# A helical minibinder against a TrmB-family regulator

A phenylalanine stands near the amino terminus of the target, a sugar-specific transcriptional regulator of the TrmB family from Pseudomonadota. With a neighbouring tyrosine, it marks one end of a mostly helical site, rich in leucine and dotted with charges. The starting binder, 67 residues long, meets this site with two helices.

Target sequence: MSKFYRNIYDALSMLYGLEQDLNLKHFTPNELKVFHTIITQSHEHDRSVNITDIVENSGMSRSTVYKTLKKLSGEGIIDLEQSPTDKRESLVILNSLS

Starting binder: SYRDKLRALVRMLRRVLRSARRYIRRLAASGDDSREEIRFARRLTGAVAERMGEIAGVLFYKMAKEQ

The two are predicted to dock like this:
């Protein structure tokens, strides 16, 4: 086995372990992109992020974004609130993880 | 610690990228038609690096919240 394929195998093993340690084992790569988008957008918007911006900036479908938000909320990573200025828009709040 | 995990992840990513570059160079320098293997190696490296970057973002966020 070439050094390249050995390093790929080792990287995948490390990722599997990290996903277990971080309780992310049920997330697909696309869902992790959504989560990364929430993190970066939260720093730009002082914690809350609207769902439309997540869809636009993640490059994922609305369906994928909503599935990811349900998972993150179930893990206690985010909360969903109704926008005070637009009743049809939900805001995503990134919780402090313990 | 999350910092230790992040350091290990970054070291692994550098290792993957370095070995990918060397492997692709060897394939390109061979006398064989290696175009499909080079494409595959590039795609695989890209997918792994992207996922490592996403997890690094989670680790960085958790580090920042520890402070």
């Amino acid at each position: 086995m070439s050094k390249f394929y050995r390093n790929i195998y080792d990287a995948l093993s490390m990722l599997y372990g990290l996903e277990q340690d971080l309780n992310l084992k049920h997330f697909t790569p696309n869902e992790l992109k959504v989560f990364h988008t929430i993190i970066t957008q939260s720093h730009e918007h002082d914690r809350s992020v609207n769902i439309t911006d997540i869809v636009e900036n993640s490059g994922m479908s609305r369906s994928t974004v909503y599935k990811t938000l349900k998972k993150l909320s179930g893990e206690g990573i985010i909360d969903l609130e109704q926008s005070p200025t637009d009743k049809r828009e939900s805001l995503v709040i990134l919780n402090s993880l313990s | 610690s999350y910092r230790d995990k992040l350091r290990a992840l970054v070291r692994m990513l550098r290792r993957v990228l370095r070995s990918a570059r060397r492997y692709i160079r060897r394939l390109a320098a061979s006398g064989d038609d290696s175009r499909e293997e080079i494409r595959f190696a590039r795609r695989l490296t890209g997918a792994v690096a992207e996922r490592m970057g996403e997890i690094a973002g989670v680790l960085f966020y958790k580090m920042a919240k520890e402070q």

None of these binders has been made or assayed; all structures and binding effects are computed. Each mutant is built on and compared with the baseline, the best design so far. Target residues are labelled as such, and all others belong to the binder.

## M12→I + R51→V + V58→W + L59→V

This mutant is likely to bind the target far less avidly than the baseline. In the starting design, R51 lies against target L15 and L32 and forms a salt bridge with target E19, while M12 covers target D10, A11 and M14. Valine has neither the reach nor the charge of arginine, and tryptophan may crowd the place of V58 beside target L24 and F35. The mutant has no reliable bound model, so these reasons are inferences.

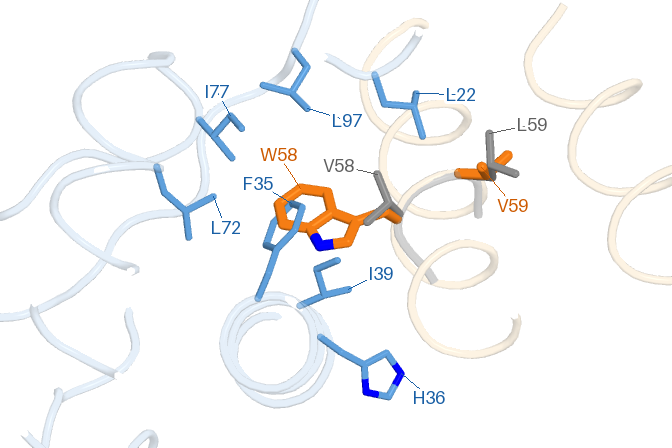
V58→W + L59→V, laid onto the baseline pose near target L22, F35 and I39, with old side chains gray, new ones orange and target residues blue. Each close-up shows one of several predicted models, with close polar atoms joined by dashes; the discussion ignores those that don't recur across predictions.

## K5→H + M12→L + Y23→L + Y61→M

Predicted binding moves sharply downward, and no dependable complex emerges. The mutations remove aromatic rings from both ends of the interface: Y23 rests on target F4 and Y5, and Y61 on target I39, L94 and L97. Methionine also lacks the hydroxyl that probably makes the hydrogen bond from Y61 to the backbone of target N95.

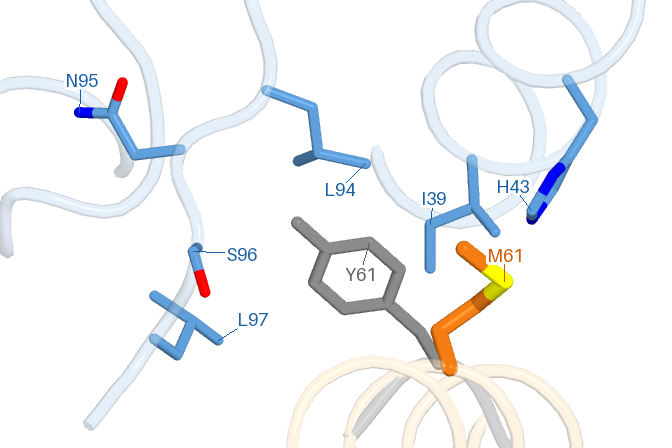
Y61→M, laid onto the baseline pose near target I39, L94, N95 and L97.

## E50→D + R51→V

For this mutant, the computed strength of binding shrinks greatly, leaving its placement uncertain. E50 normally pairs with target K33, and R51 with target E19. Aspartate keeps its charge on a shorter arm, while valine gives up both charge and length. Either could be responsible, although valine is the more drastic change.

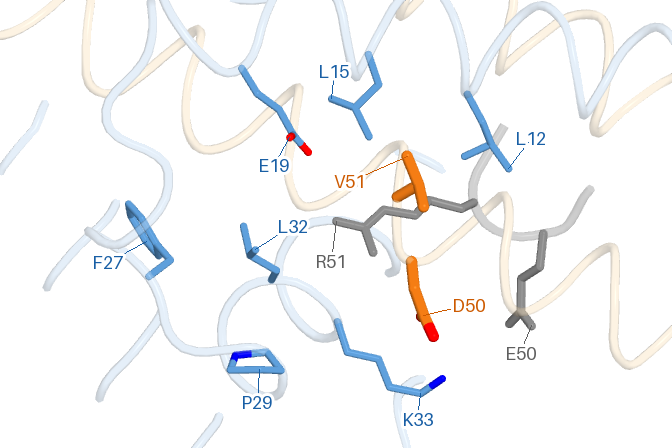
E50→D + R51→V beside target L15, E19, L32 and K33.

## A8→G + L9→I + E37→V + E54→L

The mutant is expected to bind about as well as the baseline and is not kept. I9 preserves the packing against target M14 and L18, and L54 settles on target L32, K33 and H36, which glutamate only grazes. However, target Y5 loses its hydrogen bond from E37 and its packing with F40 and L44. The gains and losses may cancel.

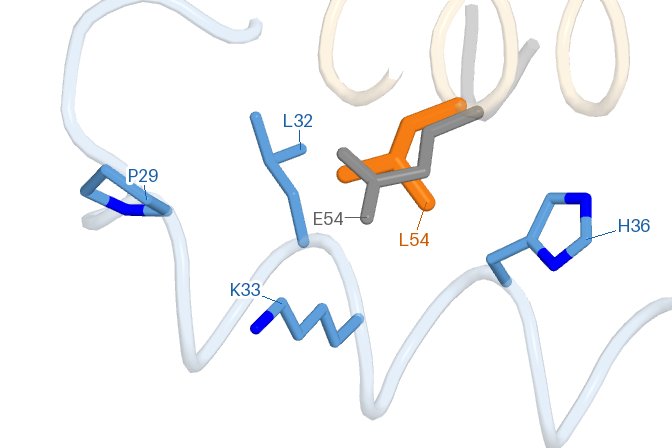
E54→L among target P29, L32, K33 and H36.

## K5→R + K62→L

Predicted binding shifts in neither direction, so the baseline stands. Arginine repeats what K5 does, lying along target L18 and pairing with target D21. L62 gives up most of the lysine's contact with target L22 and L97, which suggests that this contact contributes little.

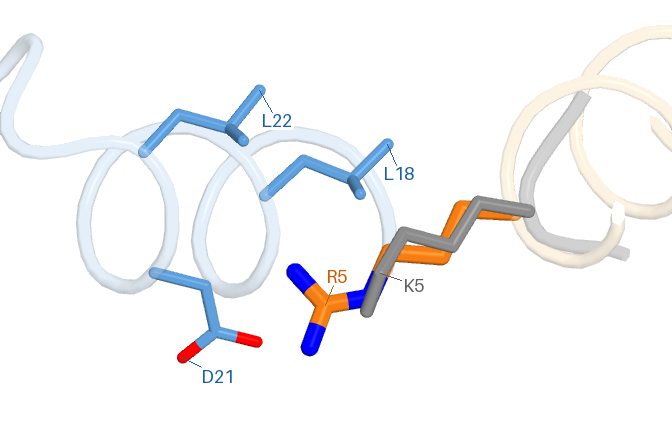
K5→R beside target L18, D21 and L22.

## A41→L + L44→M + V48→F + R51→T

The modelled strength of binding falls steeply, with no trustworthy bound arrangement. In the baseline, A41, L44 and V48 fit against the patch formed by target F4, Y5 and I8. Larger side chains could push the helices apart there, and threonine cannot replace the salt bridge from R51 to target E19.

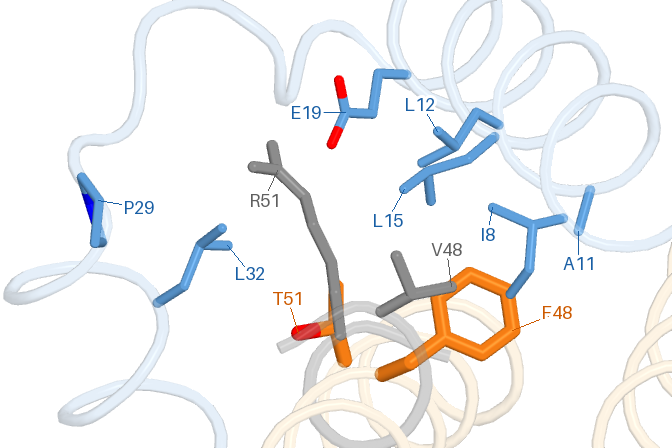
V48→F + R51→T near target I8, L12, L15 and E19.

## L9→R + R15→H + V48→M + G57→Y

This mutant is predicted to bind far more weakly than the baseline. Arginine brings a charge to the spot where L9 meets the nonpolar target M14 and L18. Methionine lengthens the side chain facing target I8, and tyrosine adds a large ring near target H36 and I39. Without a credible model of the complex, the cause stays open.

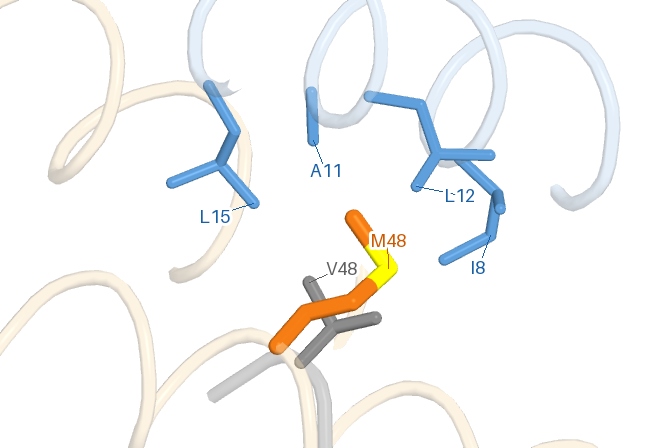
V48→M facing target I8, A11, L12 and L15.

## A20→G + G57→S

Predicted binding moves sharply upward, and this mutant becomes the baseline. Whereas G57 scarcely reaches the target, serine forms a hydrogen bond with target H36 and nestles against it and target I39. A small hydroxyl-bearing side chain appears well suited to this histidine. G20 largely withdraws from target F4, while L44 gains contact with that ring. Serine offers the more direct explanation, but neither mutation is tested alone.

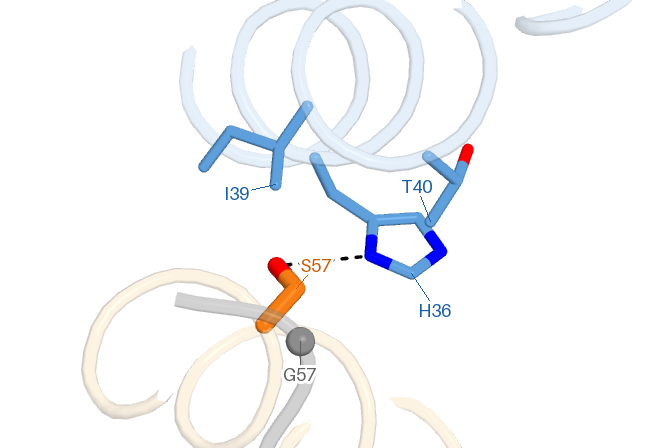
G57→S beside target H36, I39 and T40.

## V48→T + E50→L + L59→G + A64→I

The expected strength of binding shrinks greatly. L50 cannot keep the salt bridge to target K33, and glycine removes most of the packing of L59 against target L22. T48 still meets target I8 but brings a hydroxyl to a nonpolar surface. New contact between I64 and target L97, and hydrogen bonds from K62 to the target backbone, apparently fail to compensate.

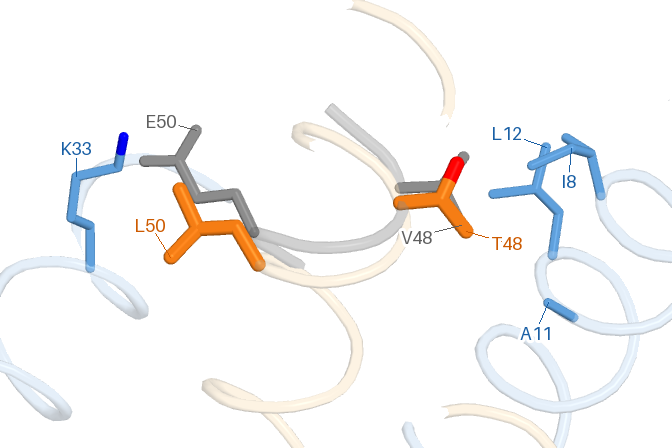
V48→T + E50→L near target I8, A11, L12 and K33.

## S19→I + T45→M + M52→W + E54→Y

This mutant is likely to bind about as avidly as the baseline, which stays in place. I19 trades a hydrogen bond to target N7 for packing along target K3, F4 and N7, and M45 also reaches target F4. Y54 keeps the neighbours that glutamate has. Despite its size, W52 loses most of the methionine's contact with target A11 and L15, perhaps offsetting the gains.

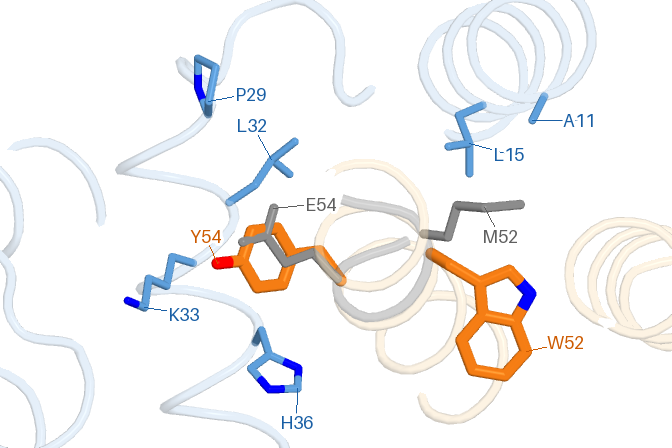
M52→W + E54→Y near target A11, L15, L32, K33 and H36.

## Y23→E + E54→Q

The direction of predicted binding is downward. E23 still touches target F4 but loses target Y5, and Q54 keeps target L32 and H36 but loses target K33. A carboxylate is a poor substitute for a ring beside two aromatic residues, though the lost charge at position 54 could also matter.

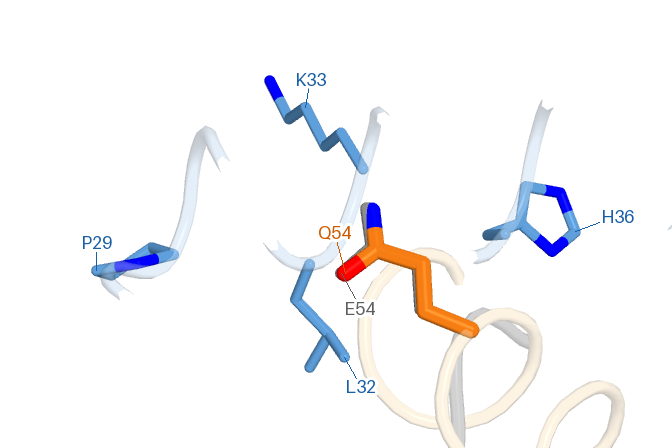
E54→Q among target P29, L32, K33 and H36.

## M12→L + V16→Y + Y23→E + L59→V

Computed binding weakens greatly, and the binder cannot be placed with confidence. Besides losing the Y23 ring, it has a bulky tyrosine where V16 fits against target N7. Leucine may not follow the path of M12 across target D10, A11 and M14, and V59 may fall short of target L22.

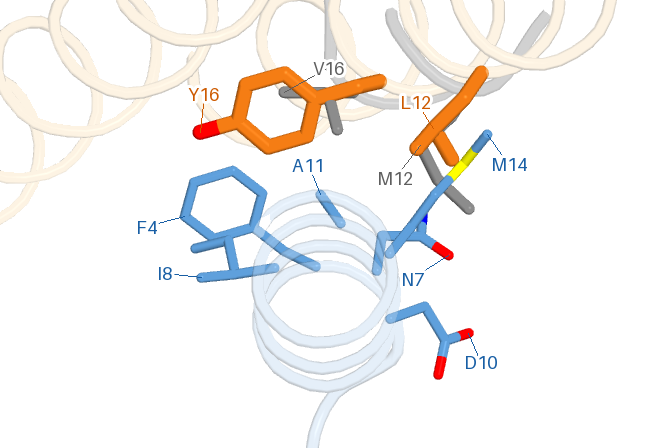
M12→L + V16→Y along target N7, D10, A11 and M14.

## F60→P + K65→Q

The mutant is expected to bind about as well as the baseline and is set aside. Position 60 exchanges target H43 for target L97, position 65 moves from target S96 to target I77, and Y61 gains a hydrogen bond to target H43. Proline usually disrupts a helix, but this close to the chain's end the binder seems able to rearrange.

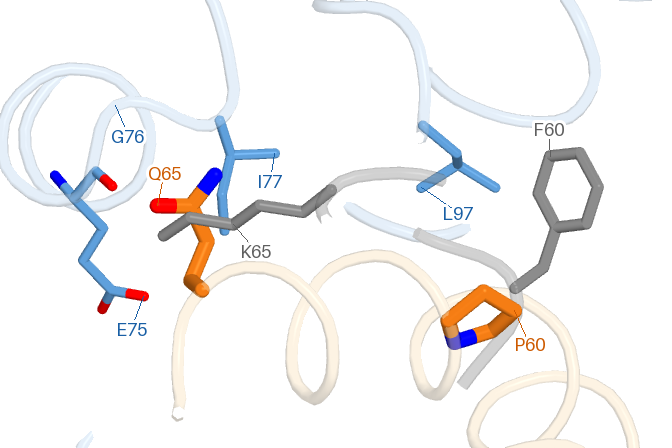
F60→P + K65→Q near target I77 and L97, with the old binder laid onto the new pose.

## K5→Q + R51→K + Y61→W + A64→R

Predicted binding moves upward, and all four mutations pass into the baseline. W61 retains target I39, I77 and L94, leaves target S96 and adds target F35, so its broader ring plausibly fills this nonpolar patch better. K51 preserves both the packing on target L15 and L32 and the salt bridge to target E19.

Q5 turns the salt bridge with target D21 into a hydrogen bond, and R64 only brushes target H43. Tryptophan is an attractive explanation, but its share cannot be separated from the rest.

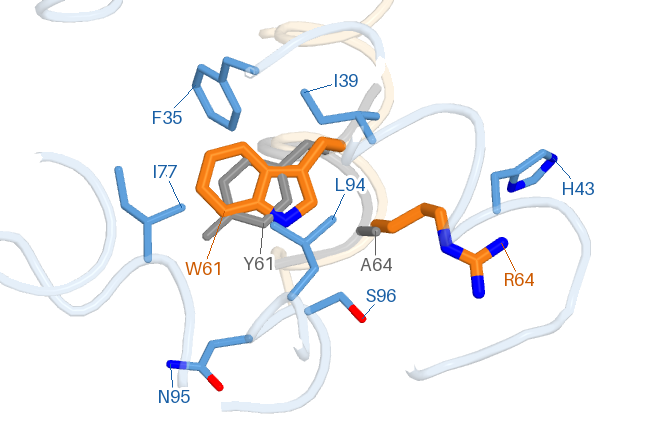
Y61→W + A64→R near target F35, I39, H43, I77 and L94.

## K51→R + V58→I

For this mutant, the modelled strength of binding shrinks. Arginine keeps target L15 and E19, but both it and E54 lose contact with target L32. I58 gains target I39 at the expense of target L22. Because arginine does reach target L32 in earlier baselines, the extra bulk at position 58 may be shifting the helix.

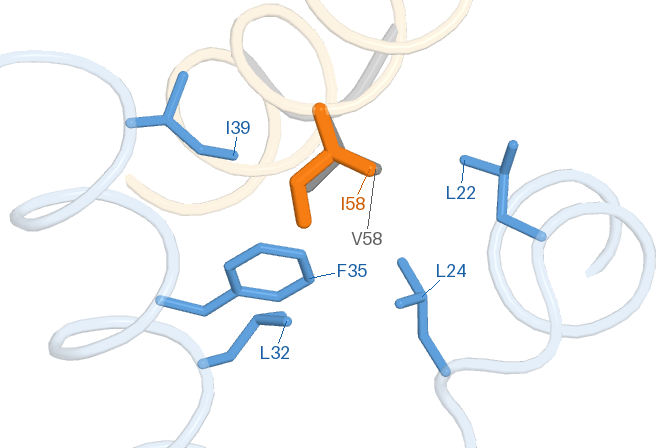
V58→I among target L22, L24, L32, F35 and I39.

## Y2→D + Y23→R + V48→F + K65→E

This mutant is likely to bind far less avidly than the baseline, and its bound position is unresolved. Charged side chains replace the rings that cover target L22 (from Y2) and target F4 and Y5 (from Y23). Phenylalanine may also be too large for the space that V48 occupies against target I8.

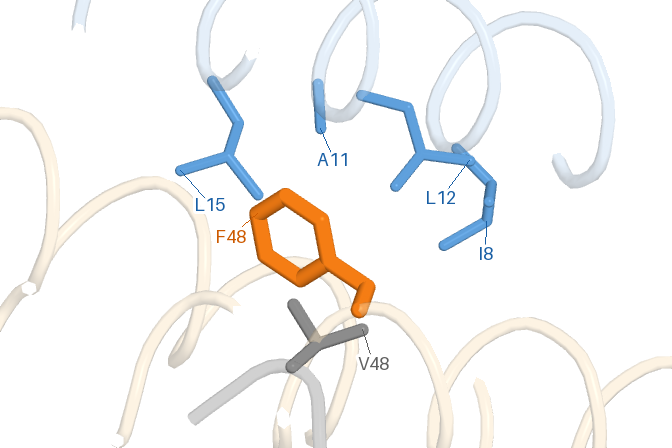
V48→F facing target I8, A11, L12 and L15.

## M12→I + Y23→Q + K51→V + W61→I

Predicted binding turns steeply downward, with no convincing complex. Isoleucine is unlikely to span target F35, I39, I77 and L94 as W61 does, and valine cannot pair with target E19. With M12 and Y23 also replaced, the damage probably runs the length of the interface.

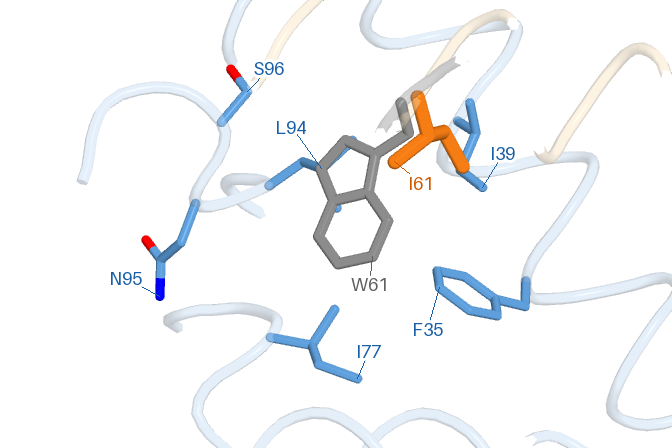
W61→I, laid onto the baseline pose near target F35, I39, I77 and L94.

## V48→I + G53→H + S57→Q + R64→E

The computed strength of binding drops greatly. Q57 still touches target H36 but loses the serine's hydrogen bond, and E54 slips off target L32. I48 keeps target I8 and adds target L12, while H53 and E64 remain marginal. The lost hydrogen bond may contribute, but these modest changes do not fully explain so large a fall.

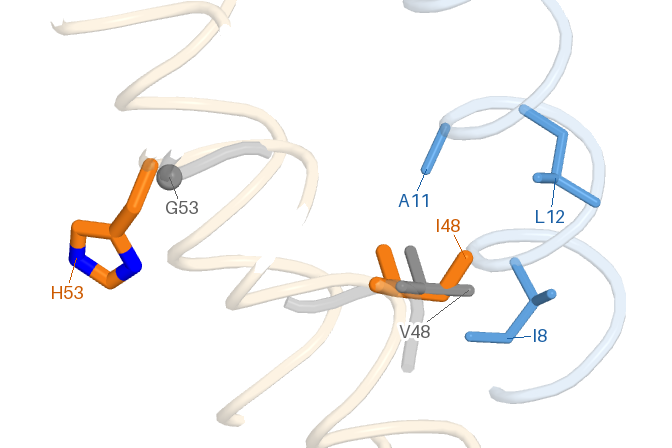
V48→I + G53→H, shown with target I8, A11 and L12.

## E54→Q + K65→A

This mutant is predicted to bind about as well as the baseline and is not adopted. Q54 gives up a salt bridge to target K33 but lies against target L32, K33 and H36. A65 meets target L97 instead of target S96, and E37 regains its hydrogen bond to target Y5. The tolerance of glutamine here points to Y23→E as the likelier cause of the decline in Y23→E + E54→Q, although the baselines differ.

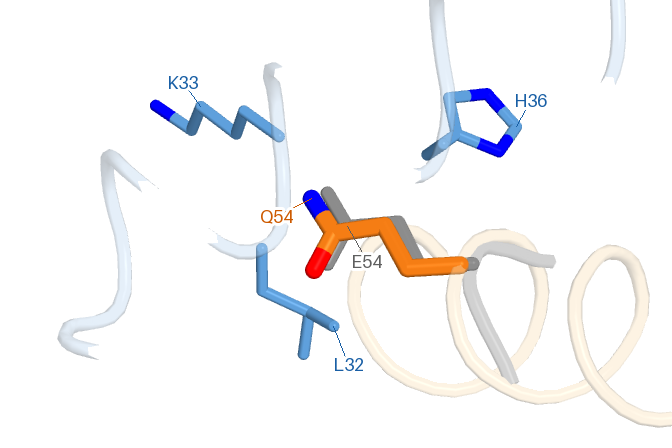
E54→Q beside target L32, K33 and H36.

## The resulting design

The best design is K5→Q + A20→G + R51→K + G57→S + Y61→W + A64→R. It is predicted to bind far better than the starting binder, and its interface is modelled with confidence.

Final binder: SYRDQLRALVRMLRRVLRSGRRYIRRLAASGDDSREEIRFARRLTGAVAEKMGEIASVLFWKMRKEQ

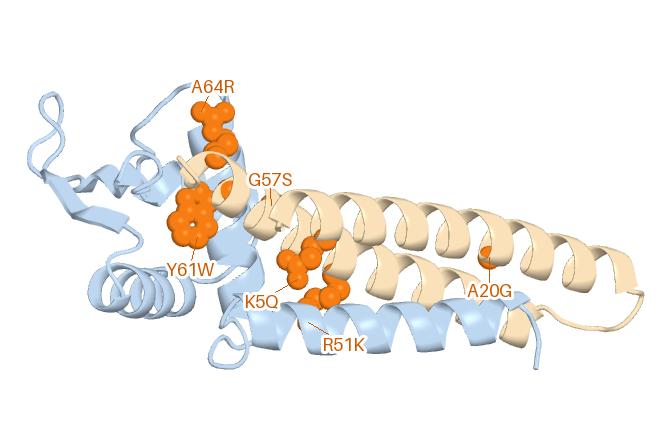
The whole final complex, with the target pale blue, the binder pale orange and side chains that differ from the start as orange spheres.

## What the target wants from a binder

The predictions favor an aromatic residue at each end of the interface: tyrosine at binder position 23 against target F4 and Y5, and tryptophan at 61 against target F35, I39, I77 and L94. Between them, they favor closely sized nonpolar side chains, with M12 over target A11 and M14, V48 on target I8, and L59 on target L18 and L22. Every mutant that alters position 12, 23, 48 or 59 is predicted to bind more weakly, though always with other mutations present.

The favored polar contacts depend on reach. Position 51 suits a long, positive side chain that crosses target L15 and L32 and pairs with target E19. Position 57 suits a small serine that hydrogen-bonds to target H36, and position 50 a glutamate paired with target K33. Positions 5, 54, 62 and 65 appear more forgiving.

Since mutations always come in groups, these preferences are inferences. On that footing, the predictions argue against short, neutral side chains at 51, added bulk or polarity at 48, large residues at 57, a shortened side chain at 59 and loss of the ring at 23 or 61.